# Mutating a minibinder against UPF0235 protein ENF58_00035

The target is UPF0235 protein ENF58_00035 from Candidatus Altarchaeota, or possibly one domain of it.

Target sequence: MLECIREGKKGVLVDIRVIPNSKKEGLGYDKFGKRLKLRISSPATDGRANKQLIRIFSDLFGNCEIILGKFSRKKTILVRNWDIEHISRILGDRLDLGDDLDDIY

Starting binder sequence: MSKEERIRRVLRKLAENLEELLGPADRESMQRKIDRWARIIAERLGIKDEEEIERGLDEEFQKVVGRNFRNPEVALEVLPKRLLEVFEEQ

Folding the sequences together gives this model.
């Protein structure tokens, strides 16, 4: 189970680092930083990045919100009413483990 | 809605988020801090809007996230103090 996914009081907490302005959208993992890396095409403005982030997680899990880092690239998302094993499996299935490097050279 | 009540909503949301992140806290103690800090912030930072206050609190929390707060009560004392220092320092 990824260290970025943990129990909160009212749901499951997911720690994320957003990488805006990416040509390649996707989900990776930084095991040293212990955060999901979410590459998105949206500009660096917090409002657009936040909307895209919430849309992506809501499409997967429904009811979610940013509870920390609303104005930062490093964010924590609360996913309500789902168990941690379900969330971990879904996110794990979507990881692109080669995204730490430009593996497309 | 009064300025103080808008700020109280921001602080109540912060308190809820702190409990998610740091664990449970005494409800009455947290409510007293919310009420006190909402009044102080409204009085001393009255020209700042709700979003500016929310942004400042989030930014200060990010700066101290590597320092483990012991519990939400400590965090809800420290963060508003840091907010005041940042905005009043000019």
């Amino acid at each position: 189970m990824l260290e970025c996914i943990r129990e909160g009081k009212k749901g499951v907490l997911v720690d994320i680092r957003v990488i805006p302005n990416s040509k390649k959208e996707g989900l990776g993992y930084d095991k040293f930083g212990k955060r999901l890396k979410l590459r998105i095409s949206s500009p660096a403005t917090d409002g657009r990045a936040n909307k895209q982030l919430i849309r992506i997680f809501s499409d997967l899990f429904g009811n979610c919100e940013i509870i920390l880092g609303k104005f930062s690239r490093k964010k924590t998302i609360l996913v309500r009413n789902w168990d941690i094993e379900h969330i971990s499996r879904i996110l794990g299935d979507r990881l692109d483990l080669g995204d730490d490097l430009d593996d497309i050279y | 809605m009064s300025k103080e009540e808008r700020i109280r909503r921001v602080l109540r949301k912060l308190a809820e988020n702190l409990e998610e992140l740091l664990g449970p806290a005494d409800r009455e103690s947290m409510q007293r801090k919310i009420d006190r800090w909402a009044r102080i912030i409204a009085e001393r930072l009255g020209i700042k809007d709700e979003e500016e206050i929310e942004r400042g609190l989030d930014e200060e929390f990010q700066k101290v996230v590597g320092r483990n707060f012991r519990n939400p009560e400590v965090a809800l004392e420290v963060l508003p103090k840091r907010l005041l220092e940042v905005f009043e320092e000019q």

All structures and binding effects here were computed, not measured in experiments.

## 1. Gly46→Pro, Glu54→Asp and Leu76→Met

Glu54, in the binder's helix 3, formed a salt bridge with target Lys70. Neither Gly46, in a loop, nor Leu76, in helix 4, had a lasting target contact. Predicted affinity rose, and this variant became the parent.

The shorter Asp54 kept the salt bridge, while Pro46 and Met76 stayed off the interface. The contacts do not explain the gain or single out a mutation.

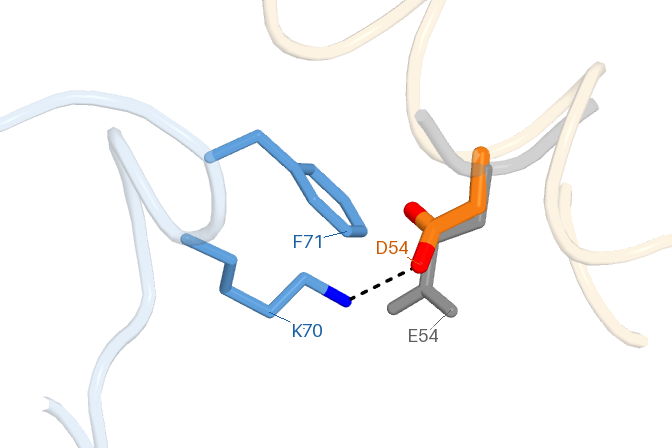
Glu54→Asp beside target Lys70 and Phe71, with the old side chain gray, the new one orange and target residues blue. In every panel, a dashed line is a polar contact in that particular model; the description keeps to bonds found in a majority of the models.

## 2. Phe61→Ala

Phe61, in binder helix 3, rested against target Leu68. The mutation was predicted to strengthen binding and was carried forward.

Ala61 only grazed Leu68, but binder Asp58 now packed against target Lys70, and binder Gln62 gained a hydrogen bond to target Ser72. Removing the bulky ring may have let the helix settle more snugly against this target loop.

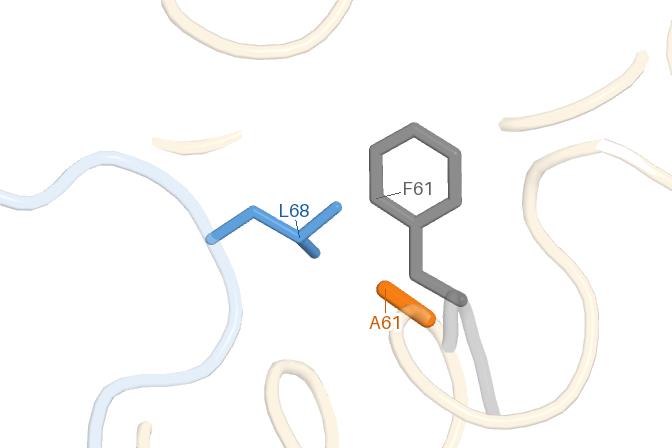
Phe61→Ala beside target Leu68.

## 3. Lys13→Leu and Glu20→Asp

Both positions lay in binder helix 1. Lys13 paired with target Glu65, near the like-charged target Arg80. Glu20 hydrogen-bonded to the backbone of target Lys9 and Lys10 and packed against them, Ile67 and Leu78. Predicted affinity fell sharply, so the parent was kept.

No reliable bound arrangement emerged. Leucine cannot form a salt bridge, and aspartate may be too short to reach the backbone; either could have been responsible.

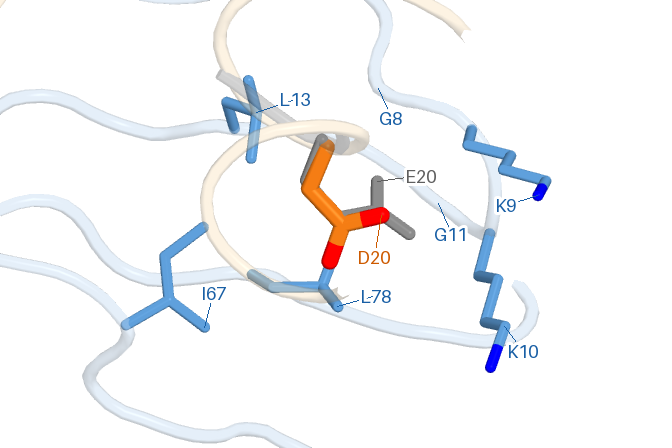
Glu20→Asp, overlaid on the parent's pose, near target Lys9, Lys10, Ile67 and Leu78.

## 4. Glu19→Asp and Arg55→Lys

Glu19, in binder helix 1, made a salt bridge with target Lys9, and Arg55, in helix 3, lay against target Phe71. Predicted binding was greatly reduced.

The binder's placement became uncertain, although both charges were preserved. Reach or shape may have mattered: aspartate is shorter than glutamate, and lysine lacks the flat guanidinium group that lets arginine stack on aromatic rings.

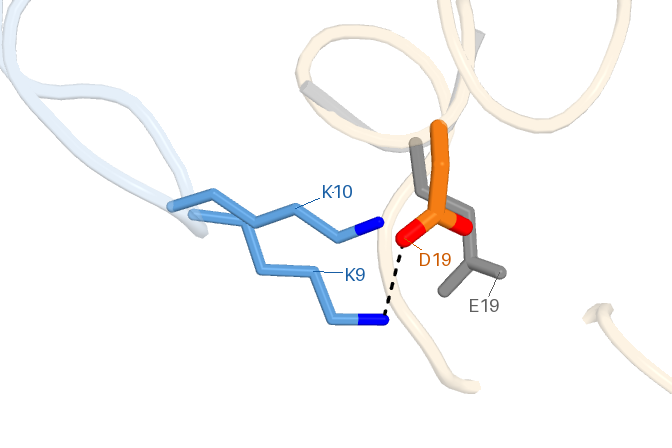
Glu19→Asp beside target Lys9 and Lys10.

## 5. Lys13→Gln and Ala61→Arg

Binder Lys13 supplied the salt bridge to target Glu65, while binder Ala61 just brushed target Leu68. Together, the mutations were predicted to weaken binding severely.

The complex could not be modelled with confidence. Glutamine removed the charge facing Glu65, and arginine put a long, charged side chain beside a hydrophobic residue. Their effects could not be separated.

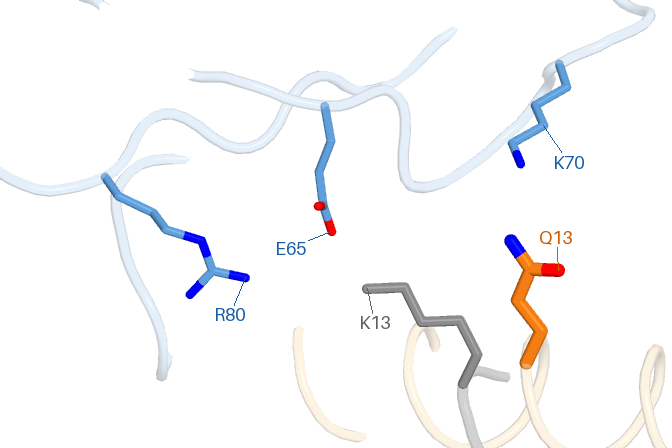
Lys13→Gln near target Glu65, Lys70 and Arg80.

## 6. Asp58→Phe

Asp58, in binder helix 3, nestled against target Gly69, Lys70 and Phe71 and hydrogen-bonded to their backbone. With this mutation alone, predicted affinity fell steeply.

No dependable pose was found. A small carboxylate is well suited to accepting hydrogen bonds from a loop's backbone NH groups. Phenylalanine cannot do the same job and may also have crowded the loop.

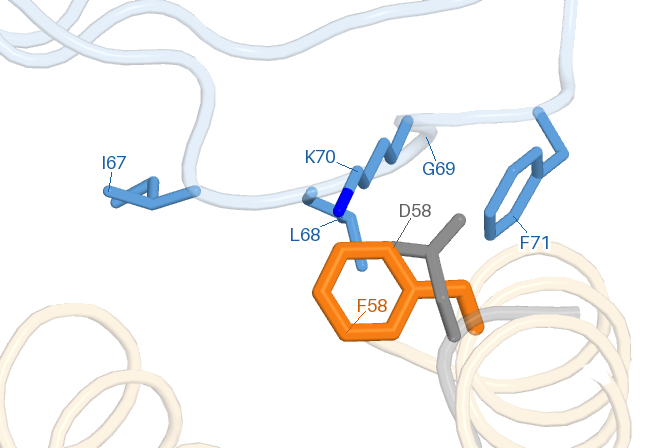
Asp58→Phe beside target Gly69, Lys70 and Phe71.

## 7. Leu21→Arg

Leu21, in binder helix 1, sat against Ile67 and Leu68 on a target strand. Arginine here was predicted to weaken binding greatly.

The variant had no well-defined position on the target. A hydrophobic patch offers little compensation for taking a charge out of water, and arginine was probably a poor fit in shape as well.

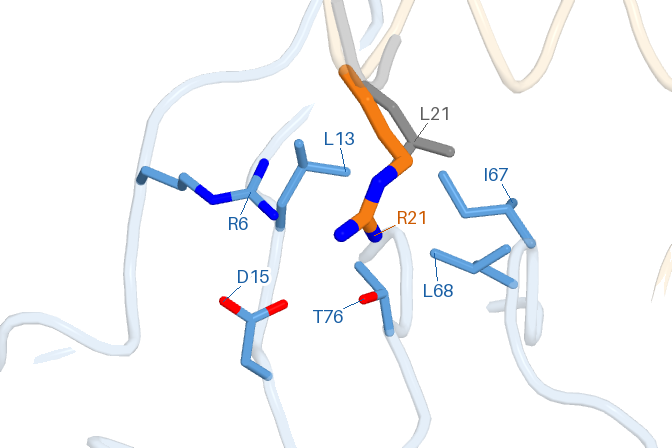
Leu21→Arg, overlaid on the parent's pose, near target Leu13, Ile67, Leu68 and Thr76.

## 8. Lys13→Arg and Leu21→Val

In the parent, Lys13 paired with target Glu65, and Leu21 touched target Ile67 and Leu68. The variant showed a large fall in predicted affinity.

Arg13 held no persistent target contact, and Val21 touched only Leu68. Binder Glu19 also lost its salt bridge to target Lys9, and binder Gln62 its hydrogen bond to target Ser72. Keeping charge and hydrophobicity was apparently not enough when side-chain shapes changed.

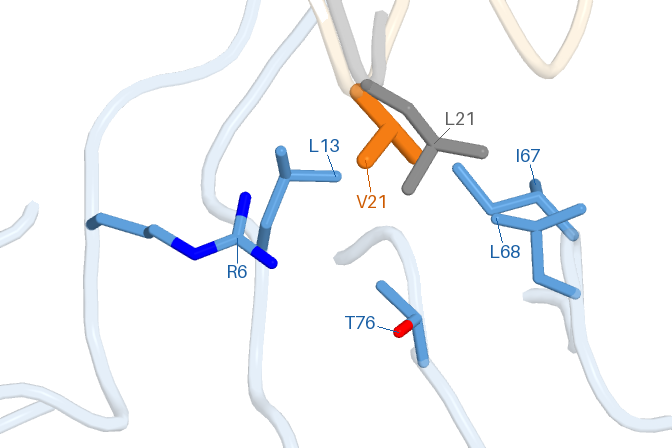
Leu21→Val near target Ile67, Leu68 and Thr76.

## 9. Asp58→Leu

Binder Asp58 engaged the backbone of target Gly69, Lys70 and Phe71. With leucine in its place, predicted binding was much reduced.

The binding mode was left unresolved. Leucine branches like aspartate and is smaller than phenylalanine, so the two results at this position suggest that losing the hydrogen-bonding carboxylate mattered more than bulk alone.

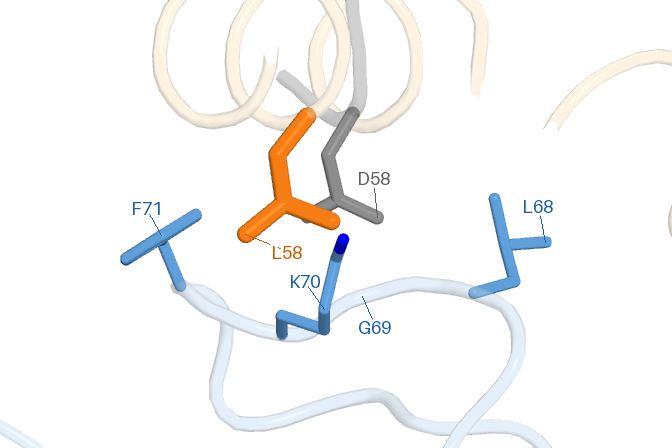
Asp58→Leu, overlaid on the parent's pose, beside target Gly69, Lys70 and Phe71.

## 10. Asn17→Arg and Asp54→Ala

Asn17, in binder helix 1, packed against target Ile67 and hydrogen-bonded to its backbone. Binder Asp54 paired with target Lys70. Predicted affinity dropped far below the parent's.

No trustworthy complex was obtained. Arginine may have been too long to reproduce the backbone bond, and alanine could not form the salt bridge, so both binding helices may have lost a polar attachment.

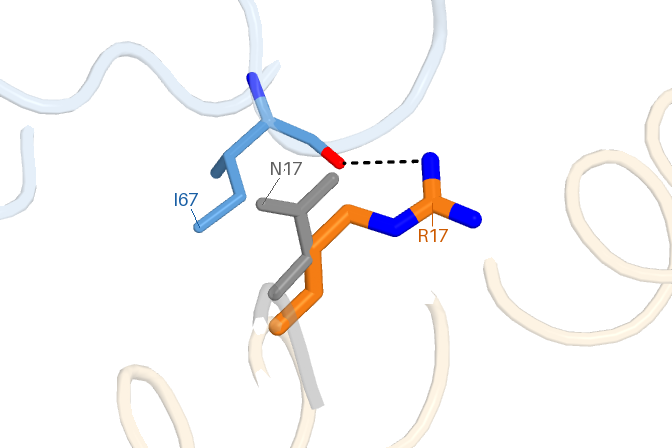
Asn17→Arg beside target Ile67.

## 11. Asp54→Gln, Asp58→Gln and Val65→Arg

Binder Asp54 paired with target Lys70, and binder Asp58 held the backbone of target Gly69 through Phe71. Val65, in a binder loop, touched target Leu68. The combination was predicted to weaken binding substantially.

The pose was again uncertain. The glutamines removed negative charge near Lys70, while arginine brought a charge to the hydrophobic Leu68. Any of these could have contributed.

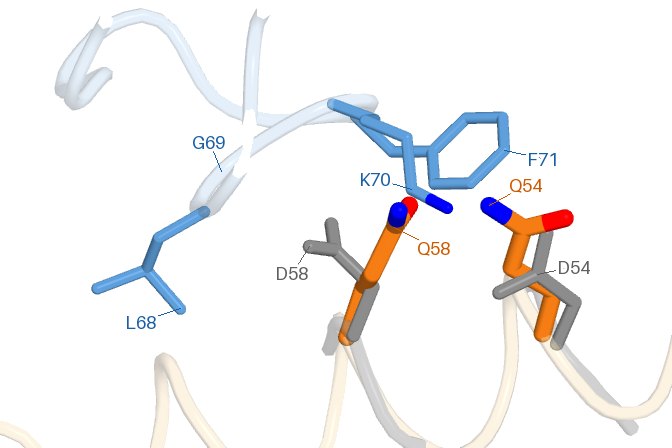
Asp58→Gln and Asp54→Gln, overlaid on the parent's pose, near target Gly69, Lys70 and Phe71.

## 12. Asn17→Ala

Binder Asn17 both touched target Ile67 and hydrogen-bonded to its backbone. Trimming it to alanine caused a steep fall in predicted affinity.

Ala17 still touched Ile67, but the hydrogen bond was gone. Binder Leu21 lost contact with target Leu68, while binder Asp54 gained contact with target Phe71. The asparagine's amide probably helped align helix 1 along the strand, which packing alone could not do.

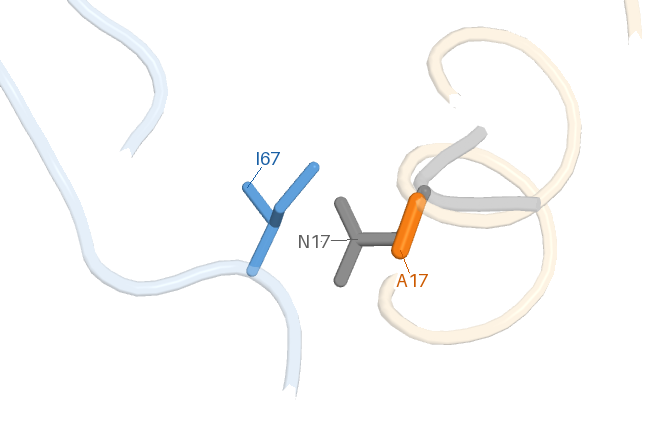
Asn17→Ala beside target Ile67.

## 13. Asn17→Val and Glu19→Tyr

The parent's Asn17 bonded to the backbone of target Ile67, and its Glu19 paired with target Lys9. Predicted binding was strongly reduced.

Val17 only skimmed target Ile67 and Leu68, and Tyr19 made no lasting contact. Binder Lys13 and Asp54 lost their salt bridges, and binder Leu21 left Leu68, although binder Gln62 gained a hydrogen bond to target Arg35. Such widespread changes suggest that the binder shifted, consistent with an aligning role for Asn17, though Tyr19 may have contributed.

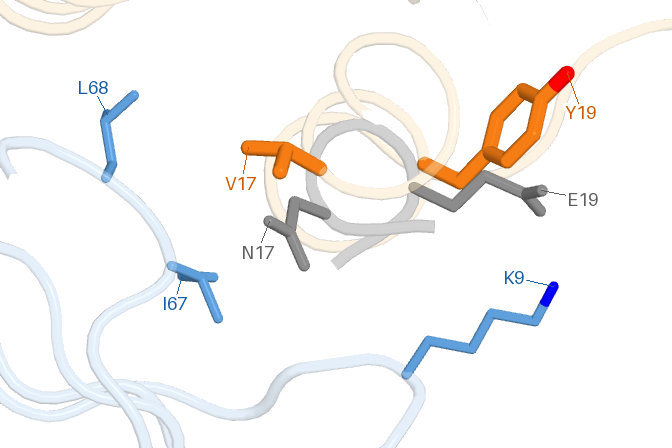
Asn17→Val and Glu19→Tyr near target Lys9, Ile67 and Leu68.

## 14. Lys13→Arg and Glu20→Leu

Binder Lys13 paired with target Glu65, while binder Glu20 gripped the backbone of target Lys9 and Lys10. This pair of mutations was predicted to weaken binding considerably.

Arg13 lay near the like-charged target Lys70, and Leu20 touched target Lys10 and Ile67 without hydrogen bonding. The binder also lost the Asn17 backbone bond, the Glu19 salt bridge and Leu21's contact with target Leu68. New packing, of binder Leu21 against target Leu13 and binder Asp54 against target Phe71, apparently could not compensate.

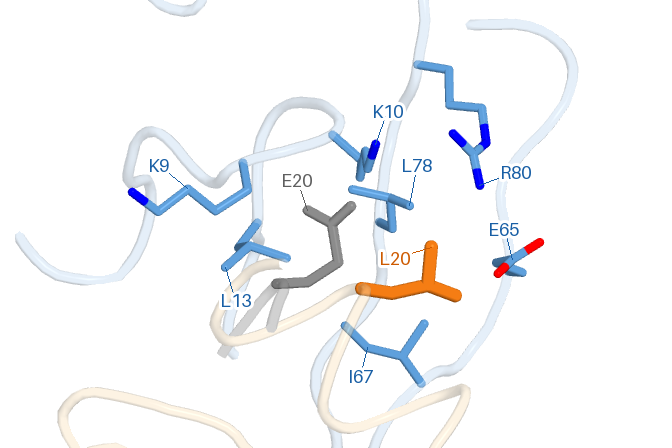
Glu20→Leu near target Lys9, Lys10, Ile67 and Leu78.

## 15. Lys3→Leu and Gln62→Val

Lys3, in binder helix 1, had no stable target contact. Gln62, in helix 3, hydrogen-bonded to target Ser72 and to the backbone of target Lys74, which it also packed against. Predicted binding improved, and this variant became the new parent.

Leu3 stayed off the interface, while Val62 packed against target Leu68 and Ser72. A compact hydrophobic contact may have been worth more than glutamine's hydrogen bonds, although an indirect effect of Leu3 could not be excluded.

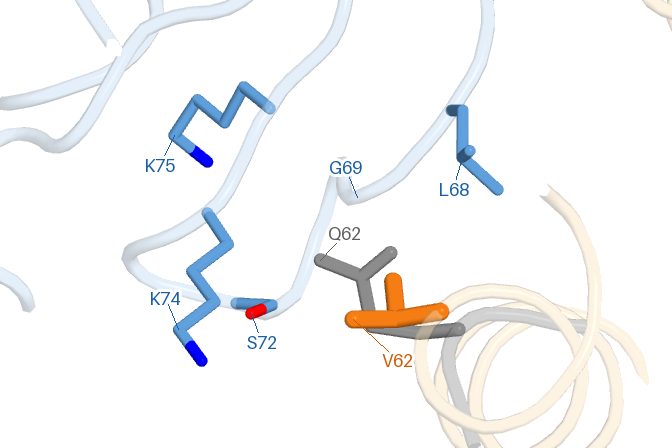
Gln62→Val near target Leu68, Ser72 and Lys74.

## 16. Leu21→Val and Arg55→Met

In this parent, Leu21 touched target Ile67, Leu68 and Thr76, and Arg55 lay against target Phe71. Predicted affinity fell heavily.

No convincing bound structure resulted. Valine may have underfilled the patch, as its loss of Ile67 contact in variant 8 suggested, and methionine may have matched the aromatic ring less well than arginine. Neither was tested alone.

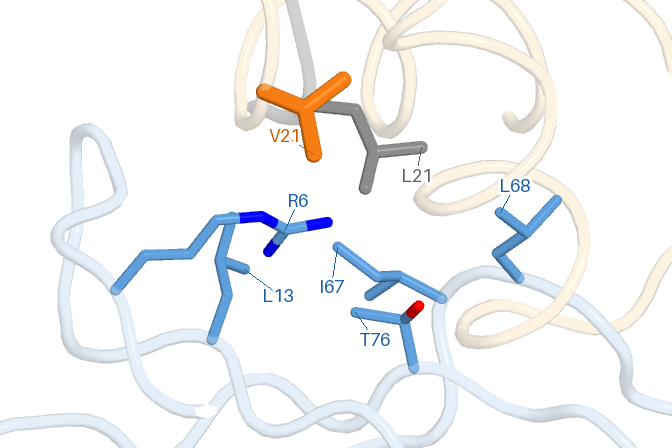
Leu21→Val, overlaid on the parent's pose, near target Ile67, Leu68 and Thr76.

## 17. Leu21→Phe

Binder Leu21 occupied the patch formed by target Ile67, Leu68 and Thr76. Enlarging it to phenylalanine greatly reduced predicted binding.

Phe21 kept those contacts and also reached target Arg6 and Leu13, but binder Val62 lost touch with target Ser72. The rigid ring may have nudged the binder out of its seat. Touching more of the target did not necessarily mean a better fit.

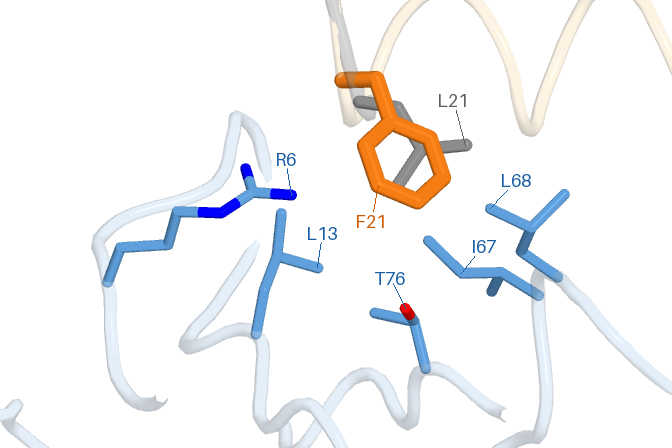
Leu21→Phe near target Arg6, Leu13, Ile67, Leu68 and Thr76.

## 18. Glu59→Val and Val62→Tyr

In binder helix 3, Glu59 made only glancing contact with target Phe71, and Val62 packed against target Leu68 and Ser72. Predicted affinity fell, and the parent was retained.

Val59 had no lasting contact, and Tyr62 packed against target Lys74 in place of Leu68 and Ser72. Binder Lys13 also came close to the like-charged target Arg80. Tyrosine may have been too large for valine's niche, though Val59 could have shared in the loss.

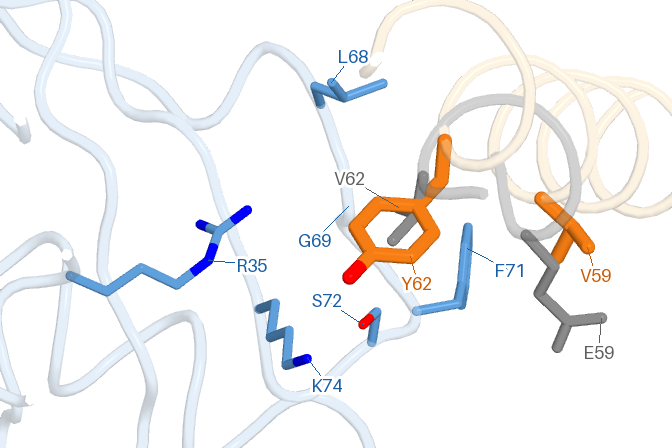
Val62→Tyr and Glu59→Val near target Leu68, Phe71, Ser72 and Lys74.

## The final design and what the target favors

Variant 15 was the best overall, with a confidently modelled interface and much higher predicted affinity than the starting binder. It carried Lys3→Leu, Gly46→Pro, Glu54→Asp, Phe61→Ala, Gln62→Val and Leu76→Met.

Final binder sequence: MSLEERIRRVLRKLAENLEELLGPADRESMQRKIDRWARIIAERLPIKDEEEIDRGLDEEAVKVVGRNFRNPEVAMEVLPKRLLEVFEEQ

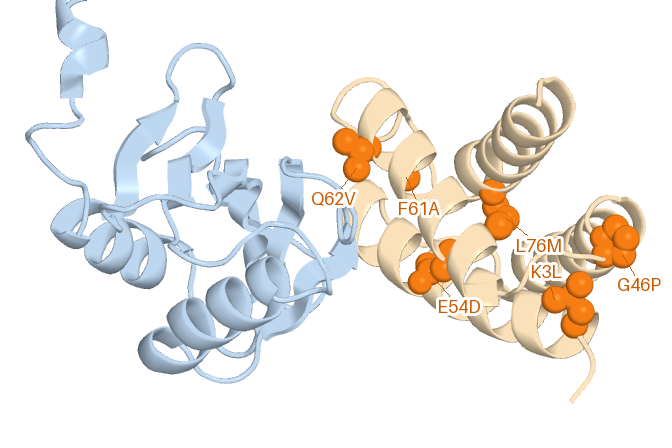
The final complex, with the target pale blue, the binder pale orange and side chains that differ from the start as orange spheres.

The predictions favor precisely sized polar side chains that hydrogen-bond to the target's backbone. Binder Asn17 met the Ile67 strand, and binder Asp58 met the loop from Gly69 to Phe71; single mutations supported both. Binder Glu20 played a similar role at target Lys9 and Lys10, but was only changed alongside other residues.

Around target Leu68, the predictions favor modest hydrophobic side chains on the binder: leucine at 21, alanine at 61, and valine at 62 and 65. They also favor keeping binder Lys13 opposite target Glu65, an acidic residue at binder position 54 opposite target Lys70, and binder Arg55 against target Phe71, although none of these was tested in isolation.

The changes to avoid, on these predictions, are replacing the backbone anchors with nonpolar residues, putting charges or large aromatic rings beside target Leu68, and assuming that a chemically similar side chain will preserve the fit.